Side-chain substitutions in a nanobody against bacterial acylphosphatase

This site on bacterial acylphosphatase asks a binder to grip a largely polar surface built mainly from β-strands. Its backbone groups, amides and carboxylates interact well with water, and a binder must make up for the water it displaces. The binder here is a 125-residue nanobody (VHH). All structures and outcomes are computed predictions, and experiments might show something different.

Target sequence: MKALNVNIQGGVQGVGFRYYAEREAKRHGLKGWVRNHPDGSVQALICGEEDQLQAMLSWFKHGPPAASVTSVDTEDTQLETEPLDFQITF

Starting nanobody: QVQLVESGGGSVQAGGSLRLSCAASGNASSLKVMGWFRQGPGKEREGVASINTGDGNTYYTDSVKGRFTISQDNAKNTIYLQMNSLKPEDTAMYFCAGKPSGRVIGPNFKRAKYWGRGTQVTVSS

Folding the sequences together gives this model.
């Protein structure tokens, strides 16, 4: 199981991003979280198998219909404890 | 550790071309993402072009698409930015940046670990 920290930039807050991201992540069987950041970005932790992660990143590239995603960047990360679910957080 | 050194900046008239180079030294093969950022007078630094060094995928900010080309020469641990049809709005300090993990979809990435000192590009009318 792999984990990625994800930063999503653009017109991504106030457009339902977190709710759609939660649905997509659960559809792909991913664990982790998503949140708005004060700098205007959406941040996420996604944890799962490589093909699940790739599918979720492809979705992040576009986001929900009202979003204007300009960049998605990732960092590899290691988790001591695997998340139990996928949540919208603060 | 990795050191990034830009070269190729200068002054040029609108419509002209410049080619920037960024030579990476040290453990340069460890970089997974490299790219170019720029900062104009009184503006925030913005991502211009990025490349994922493993698969060669490239991305550009909209204002430079069709005019600028990022490329890499892995044998020399160097990336380039070919800048054609330059406009006064392209005037900025241009920085090379890199990070050792992850990837990017788009011209911008936030967690650059290594930065060059910058090279000035000035485009006059």
């Amino acid at each position: 199981m792999k984990a990625l920290n994800v930063n999503i930039q653009g017109g991504v807050q106030g457009v339902g991003f977190r709710y759609y991201a939660e649905r997509e992540a659960k559809r792909h069987g991913l664990k982790g979280w998503v949140r708005n950041h004060p700098d205007g970005s959406v941040q996420a932790l996604i944890c799962g198998e490589e093909d699940q992660l790739q599918a979720m990143l492809s979705w992040f590239k576009h986001g929900p219909p009202a979003a204007s995603v300009t960049s998605v960047d990732t960092e590899d990360t290691q988790l001591e404890t695997e998340p139990l679910d996928f949540q919208i957080t603060f | 550790q990795v050191q990034l050194v830009e070269s190729g900046g200068g002054s040029v008239q609108a419509g002209g071309s410049l080619r920037l180079s960024c030579a990476a030294s040290g453990n340069a093969s460890s970089l997974k993402v490299m790219g170019w950022f720029r900062q104009g007078p009184g503006k925030e630094r913005e991502g211009v072009a990025s490349i994922n060094t493993g698969d060669g995928n490239t991305y550009y900010t909209d204002s430079v698409k069709g005019r600028f080309t990022i490329s890499q020469d892995n044998a020399k641990n160097t990336i380039y930015l070919q800048m054609n049809s330059l406009k006064p709005e392209d005037t900025a300090m241009y920085f090379c940046a890199g990070k050792p993990s992850g990837r990017v979809i788009g011209p911008n990435f936030k967690r650059a670990k290594y930065w060059g000192r910058g090279t000035q590009v000035t485009v006059s009318s």

Numbering is sequential along each chain and follows no antibody scheme. The nanobody engages the target through its CDR3 loop, where R103 and I105 pair backbone to backbone with target T74 and V72. Binder V104 and F109 rest against target D73, and binder N108 hydrogen-bonds to target Q9 and S71. Binder K99 and K110 form salt bridges with target E75 and D39, respectively.

Each trial makes a substitution in the baseline, the best nanobody so far, and is judged against it. Only improvements are carried forward.

Trial 1. K110E is predicted to impair binding severely. The original lysine lies against target Q9, forms a salt bridge with target D39 and hydrogen-bonds through its backbone to target D73. With glutamate, the nanobody cannot be placed reliably, so its contacts are unknown. Charge reversal probably turns the attraction to D39 into repulsion.

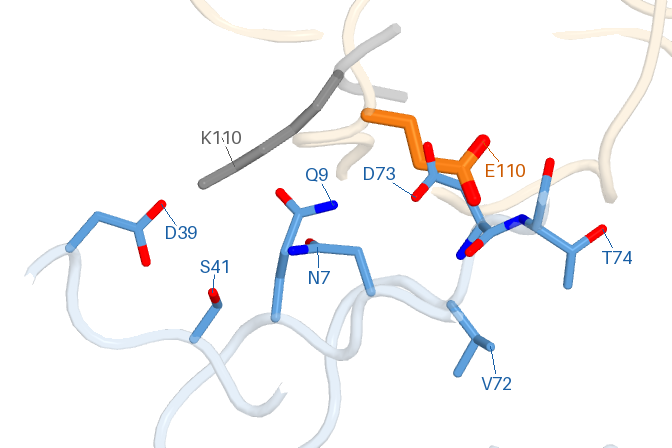
K110E overlaid on the baseline pose, with the old side chain in gray, the new one in orange, and target residues including Q9, D39 and D73 in blue. In every panel, a dashed line is a polar contact in that particular model; the text goes by what most predictions agree on, which may be fewer bonds.

Trial 2. F109E is strongly disfavored by the calculation. In the baseline, the phenylalanine sits against target D73, while the variant yields no trustworthy complex. A likely explanation is that glutamate both removes a broad packing surface and brings a negative charge close to that aspartate.

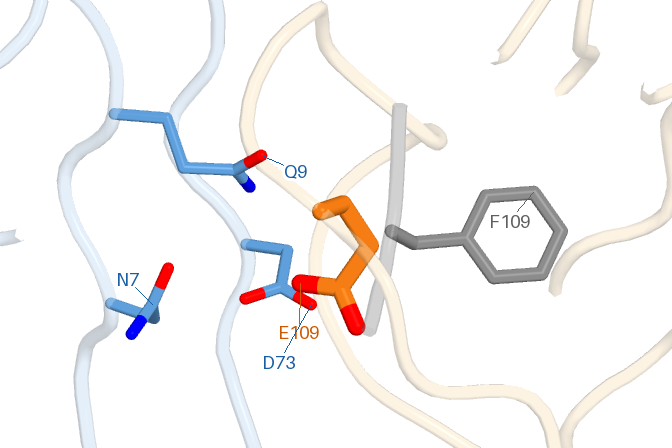
F109E superimposed on the baseline pose beside target N7, Q9 and D73.

Trial 3. With G102R, predicted affinity falls sharply. The glycine only grazes target T74, E75 and D76, and no dependable binding geometry emerges for arginine. A cation might seem well suited to these acidic neighbors, but the loop may need glycine's small size or its access to unusual backbone angles.

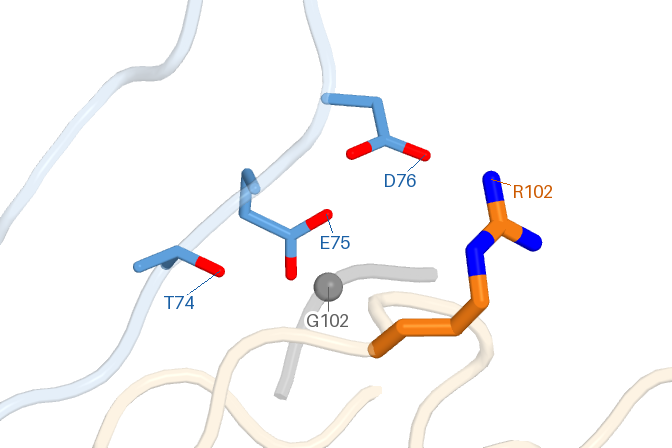
G102R laid onto the baseline pose, with target T74, E75 and D76.

Trial 4. S101N is predicted to be beneficial. Serine hydrogen-bonds to target E75, whereas asparagine lies against both E75 and D76 and hydrogen-bonds to the D76 backbone. Binder K99 also switches its salt bridge from target E75 to D73. The longer amide seems to reach a backbone partner that serine cannot, although the rearranged salt bridge may contribute too. S101N enters the baseline.

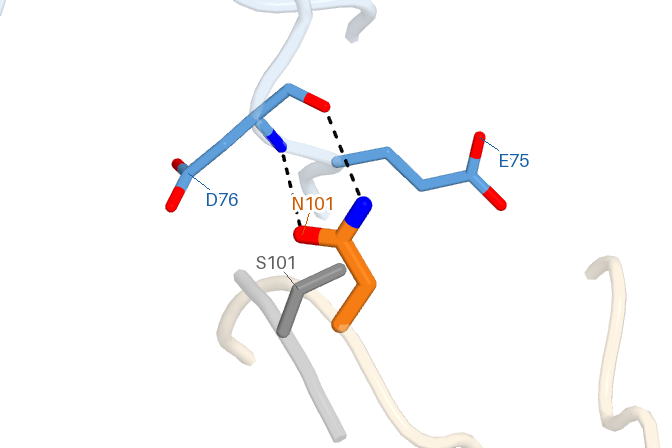
S101N beside target E75 and D76.

Trial 5. I105R is predicted to be highly deleterious. Isoleucine leans on target K61, in a helix, while its backbone pairs with target V72. The arginine variant has no reliable placement. Its positive charge is plausibly unwelcome beside K61, whose hydrocarbon stem offers a better surface for an uncharged side chain.

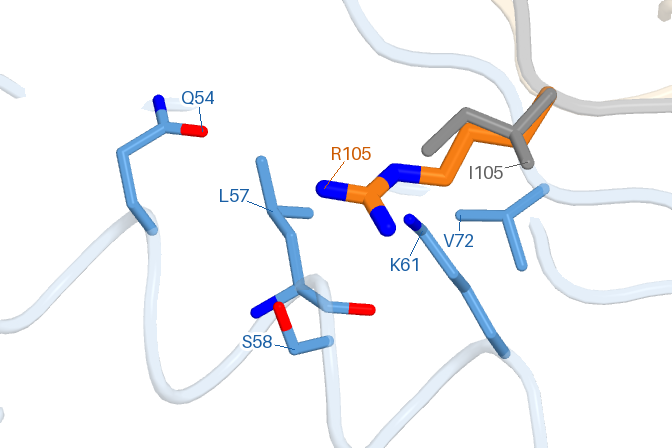
I105R overlaid on the baseline pose near target L57, S58, K61 and V72.

Trial 6. R103N lowers predicted affinity. Both residues make the same hydrogen bonds to target T74 through their backbone, so the contacts do not explain the loss. Arginine may offer longer-range attraction to this acidic surface, or may suit an extended backbone better than asparagine does.

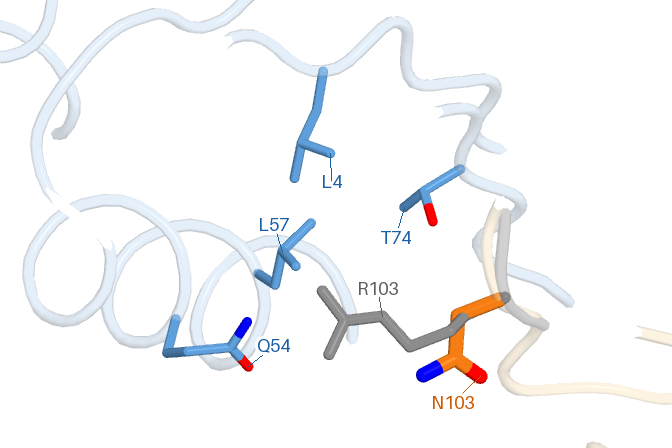
R103N with target L4, Q54, L57 and T74.

Trial 7. R111A is predicted to be neutral. In the current baseline, arginine forms a salt bridge with target E75, whereas alanine makes only glancing contact with target D73 and E75. The bridge apparently adds little net benefit, perhaps because pairing the charges only just repays the cost of taking them out of water. The baseline keeps R111.

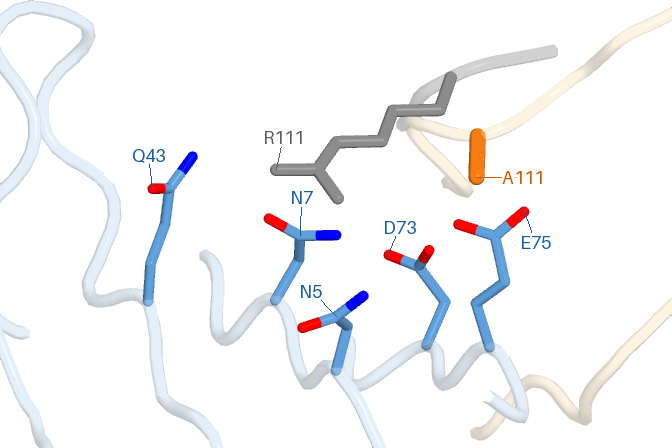
R111A among target N5, N7, Q43, D73 and E75.

Trial 8. The calculation disfavors K110L. The baseline lysine touches target N7 and Q9, pairs with target D39 and bonds through its backbone to target D73. Leucine retains only the contact with Q9. A branched hydrocarbon can imitate part of lysine's stem, but it appears to lack the reach and charge that suit this polar patch.

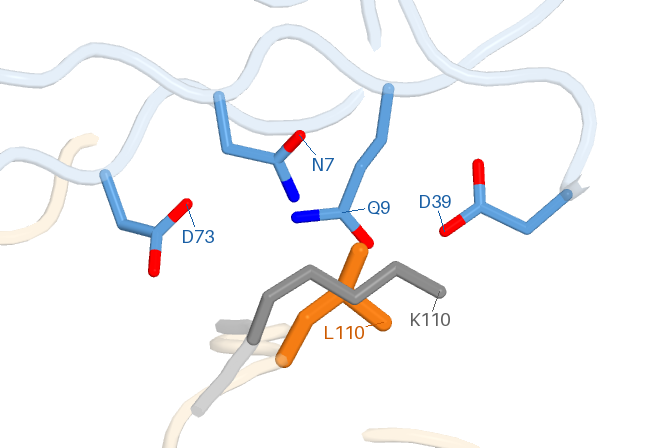
K110L with target N7, Q9, D39 and D73.

Trial 9. N101L causes a large drop in predicted affinity. Leucine still rests against target E75, but it loses asparagine's contact with target D76, including the hydrogen bond to that residue's backbone. Since the two side chains are similar in size, the result suggests that the polar amide matters more here than filling space.

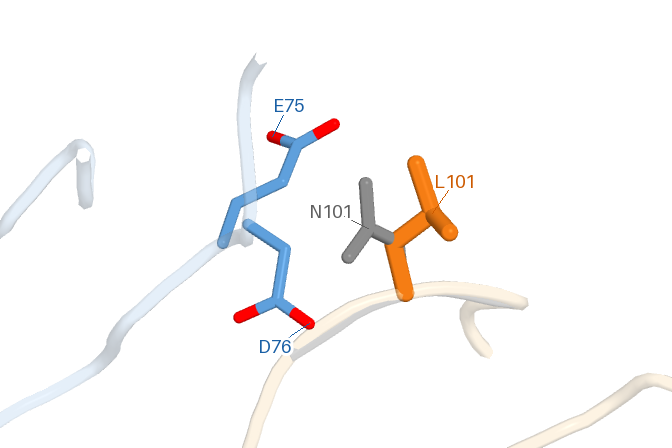
N101L next to target E75 and D76.

Trial 10. R111K is predicted to impair binding. Lysine preserves the salt bridge with target E75 and adds a hydrogen bond from its backbone to target D73, while neighboring binder K110 loses contact with target N7. Because alanine is tolerated here, charge alone cannot account for the result. The disturbance of K110 is one possible cause.

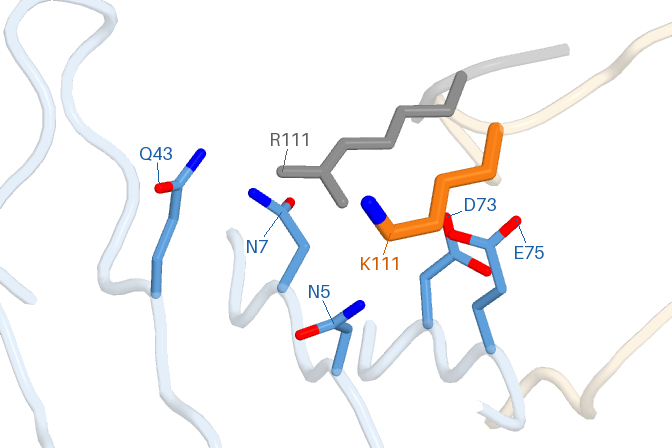
R111K shown with target N5, N7, Q43, D73 and E75.

Trial 11. R111S leaves predicted affinity essentially unchanged. Serine gives up the salt bridge but stays against target E75, and it hydrogen-bonds to target D73 through both its backbone and its hydroxyl. These bonds may offset the loss, though the alanine result suggests that there is little to offset. R111 stays in the baseline.

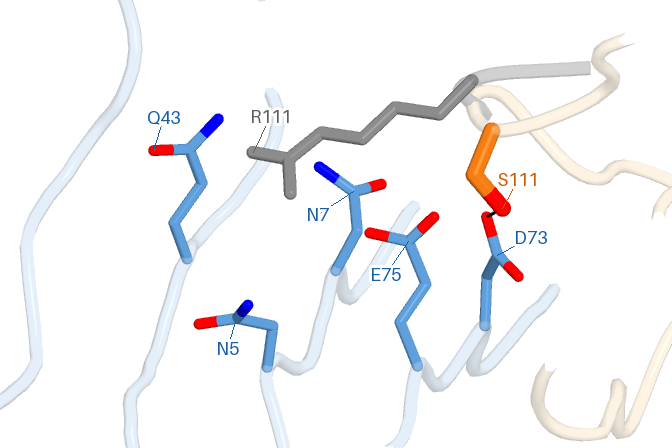
R111S alongside target N5, N7, Q43, D73 and E75.

Trial 12. F109I is predicted to be deleterious. Where phenylalanine presses against target D73, isoleucine scarcely reaches it, and binder K110 gains packing against that aspartate. Hydrophobic character alone therefore seems insufficient. The flat ring probably covers this part of the strand better than a shorter, β-branched side chain can.

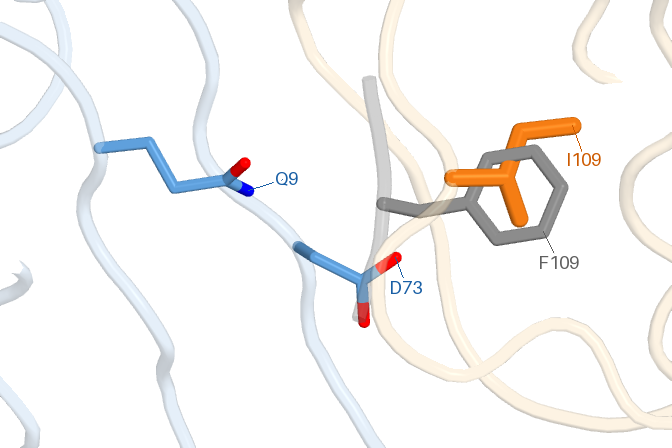
F109I beside target Q9 and D73.

Trial 13. Predicted affinity falls steeply with N101D. Asparagine contacts target E75 and D76 and bonds to the D76 backbone, but the aspartate variant cannot be positioned with any certainty. Aspartate has nearly the same shape, which points to its chemistry as the cause: it lacks the amide's hydrogen-bond donor and brings a negative charge up to acidic neighbors.

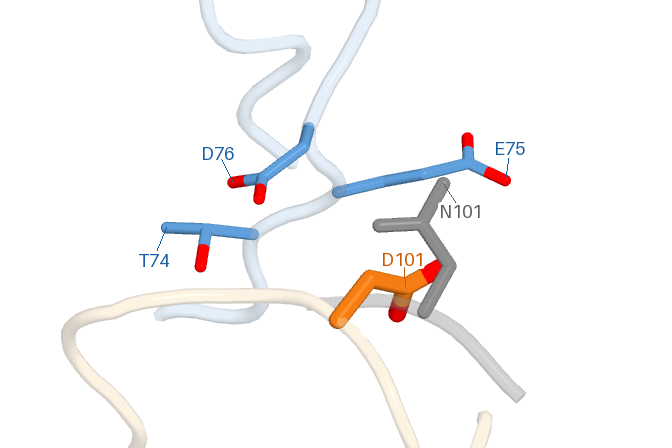
N101D superimposed on the baseline pose, with target T74, E75 and D76.

Trial 14. K110N is disfavored by the calculation. Asparagine touches and hydrogen-bonds to target N7 and keeps the backbone bond to target D73, but it loses the contact with target Q9 and the salt bridge to D39. Together with the glutamate and leucine results, this suggests that a long, positively charged side chain reaching D39 is what counts.

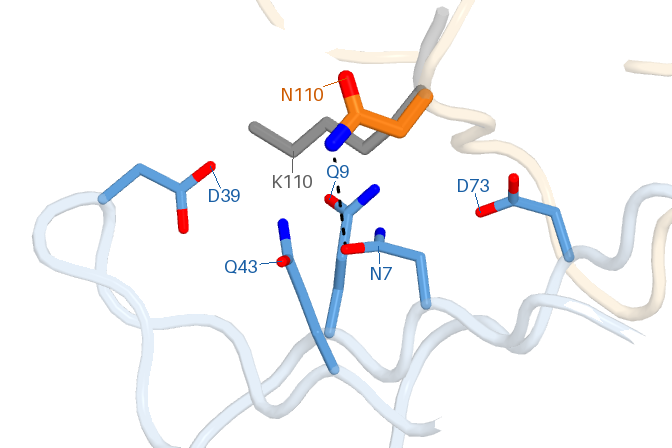
K110N among target N7, Q9, D39, Q43 and D73.

Trial 15. P107R is predicted to weaken binding greatly. Proline only brushes target T70 and S71. Arginine gains a hydrogen bond from its backbone to S71, while binder K110 loses contact with target N7. Proline's value may lie in restraining the loop so that its neighbors meet the target, a role that an added hydrogen bond would not replace.

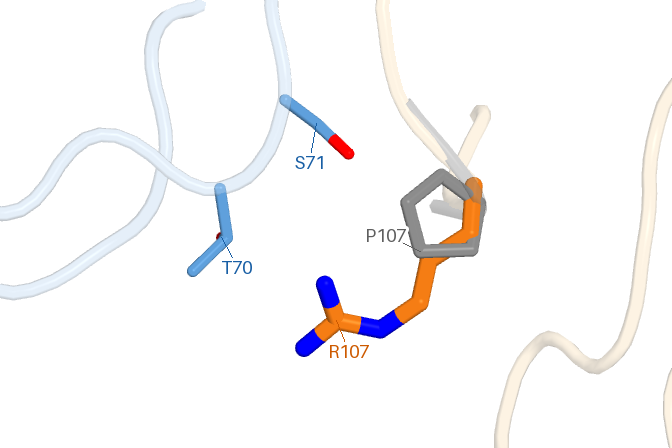
P107R next to target T70 and S71.

Trial 16. I105Y is predicted to improve binding. Tyrosine keeps the contact with target K61 and the backbone pairing with target V72, and it now also packs against V72. Its broad, uncharged ring probably covers more of the surface between helix and strand, without the repulsion that arginine may meet there. I105Y joins S101N in the baseline.

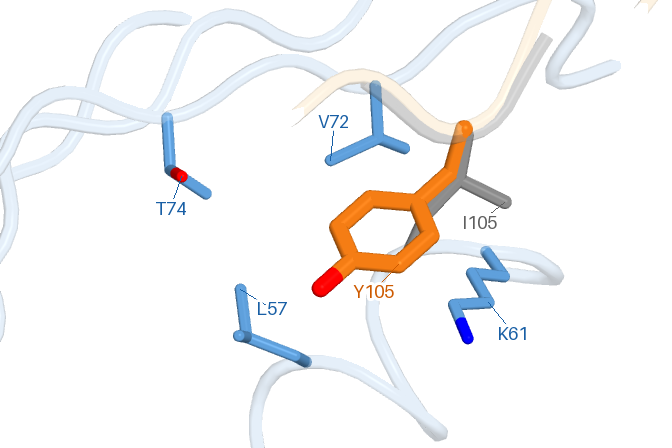
I105Y with target L57, K61, V72 and T74.

Trial 17. P107S is predicted to be strongly deleterious. Proline has only marginal contact with target T70 and S71, yet the serine variant gives no credible bound arrangement. With both a small polar residue and a large charged one disfavored, loss of the ring's backbone restraint is a likelier explanation than crowding.

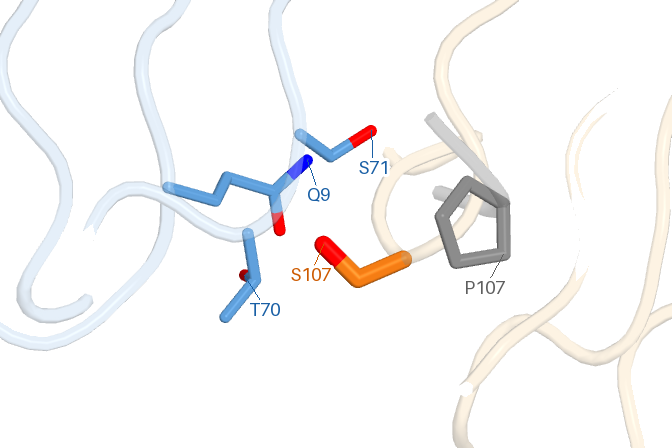
P107S laid onto the baseline pose near target Q9, T70 and S71.

The best design is S101N+I105Y. Its predicted binding is far better than that of the starting nanobody, and its interface is modelled with confidence.

Final nanobody: QVQLVESGGGSVQAGGSLRLSCAASGNASSLKVMGWFRQGPGKEREGVASINTGDGNTYYTDSVKGRFTISQDNAKNTIYLQMNSLKPEDTAMYFCAGKPNGRVYGPNFKRAKYWGRGTQVTVSS

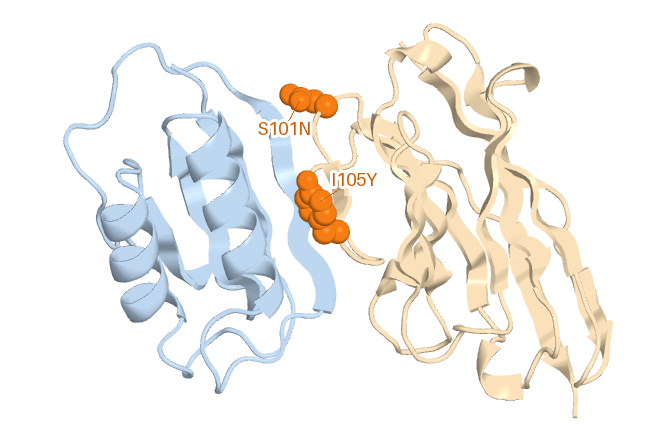
The whole final complex, with the target in pale blue, the binder in pale orange and the side chains changed by S101N+I105Y as orange spheres.

Against this target, the predictions favor a CDR3 loop that pairs its backbone with target V72 and T74, through binder positions 105 and 103, and fits its side chains to the surface on either side. Binder position 101 does best with a neutral amide that reaches the backbone of target D76, and position 105 with an aromatic ring against target K61 and V72. Binder F109 is preferred over target D73, and binder K110 beside target N7, Q9 and D39. Arginine is favored over asparagine at binder position 103, for reasons the contacts leave open. Binder K99, V104 and N108 also contact the target, but their preferences are untested.

The predictions also favor keeping binder G102 and P107, probably for loop shape, although they make little contact. Binder position 111 can give up its salt bridge for alanine or serine at no evident cost, yet lysine is disfavored there. The changes to avoid in the binder are acidic side chains at 101, 109 and 110, leucine in place of the polar groups at 101 and 110, shorter substitutes at 109 and 110, and arginine at 102, 105 or 107, however attractive extra positive charge may look against an acidic site.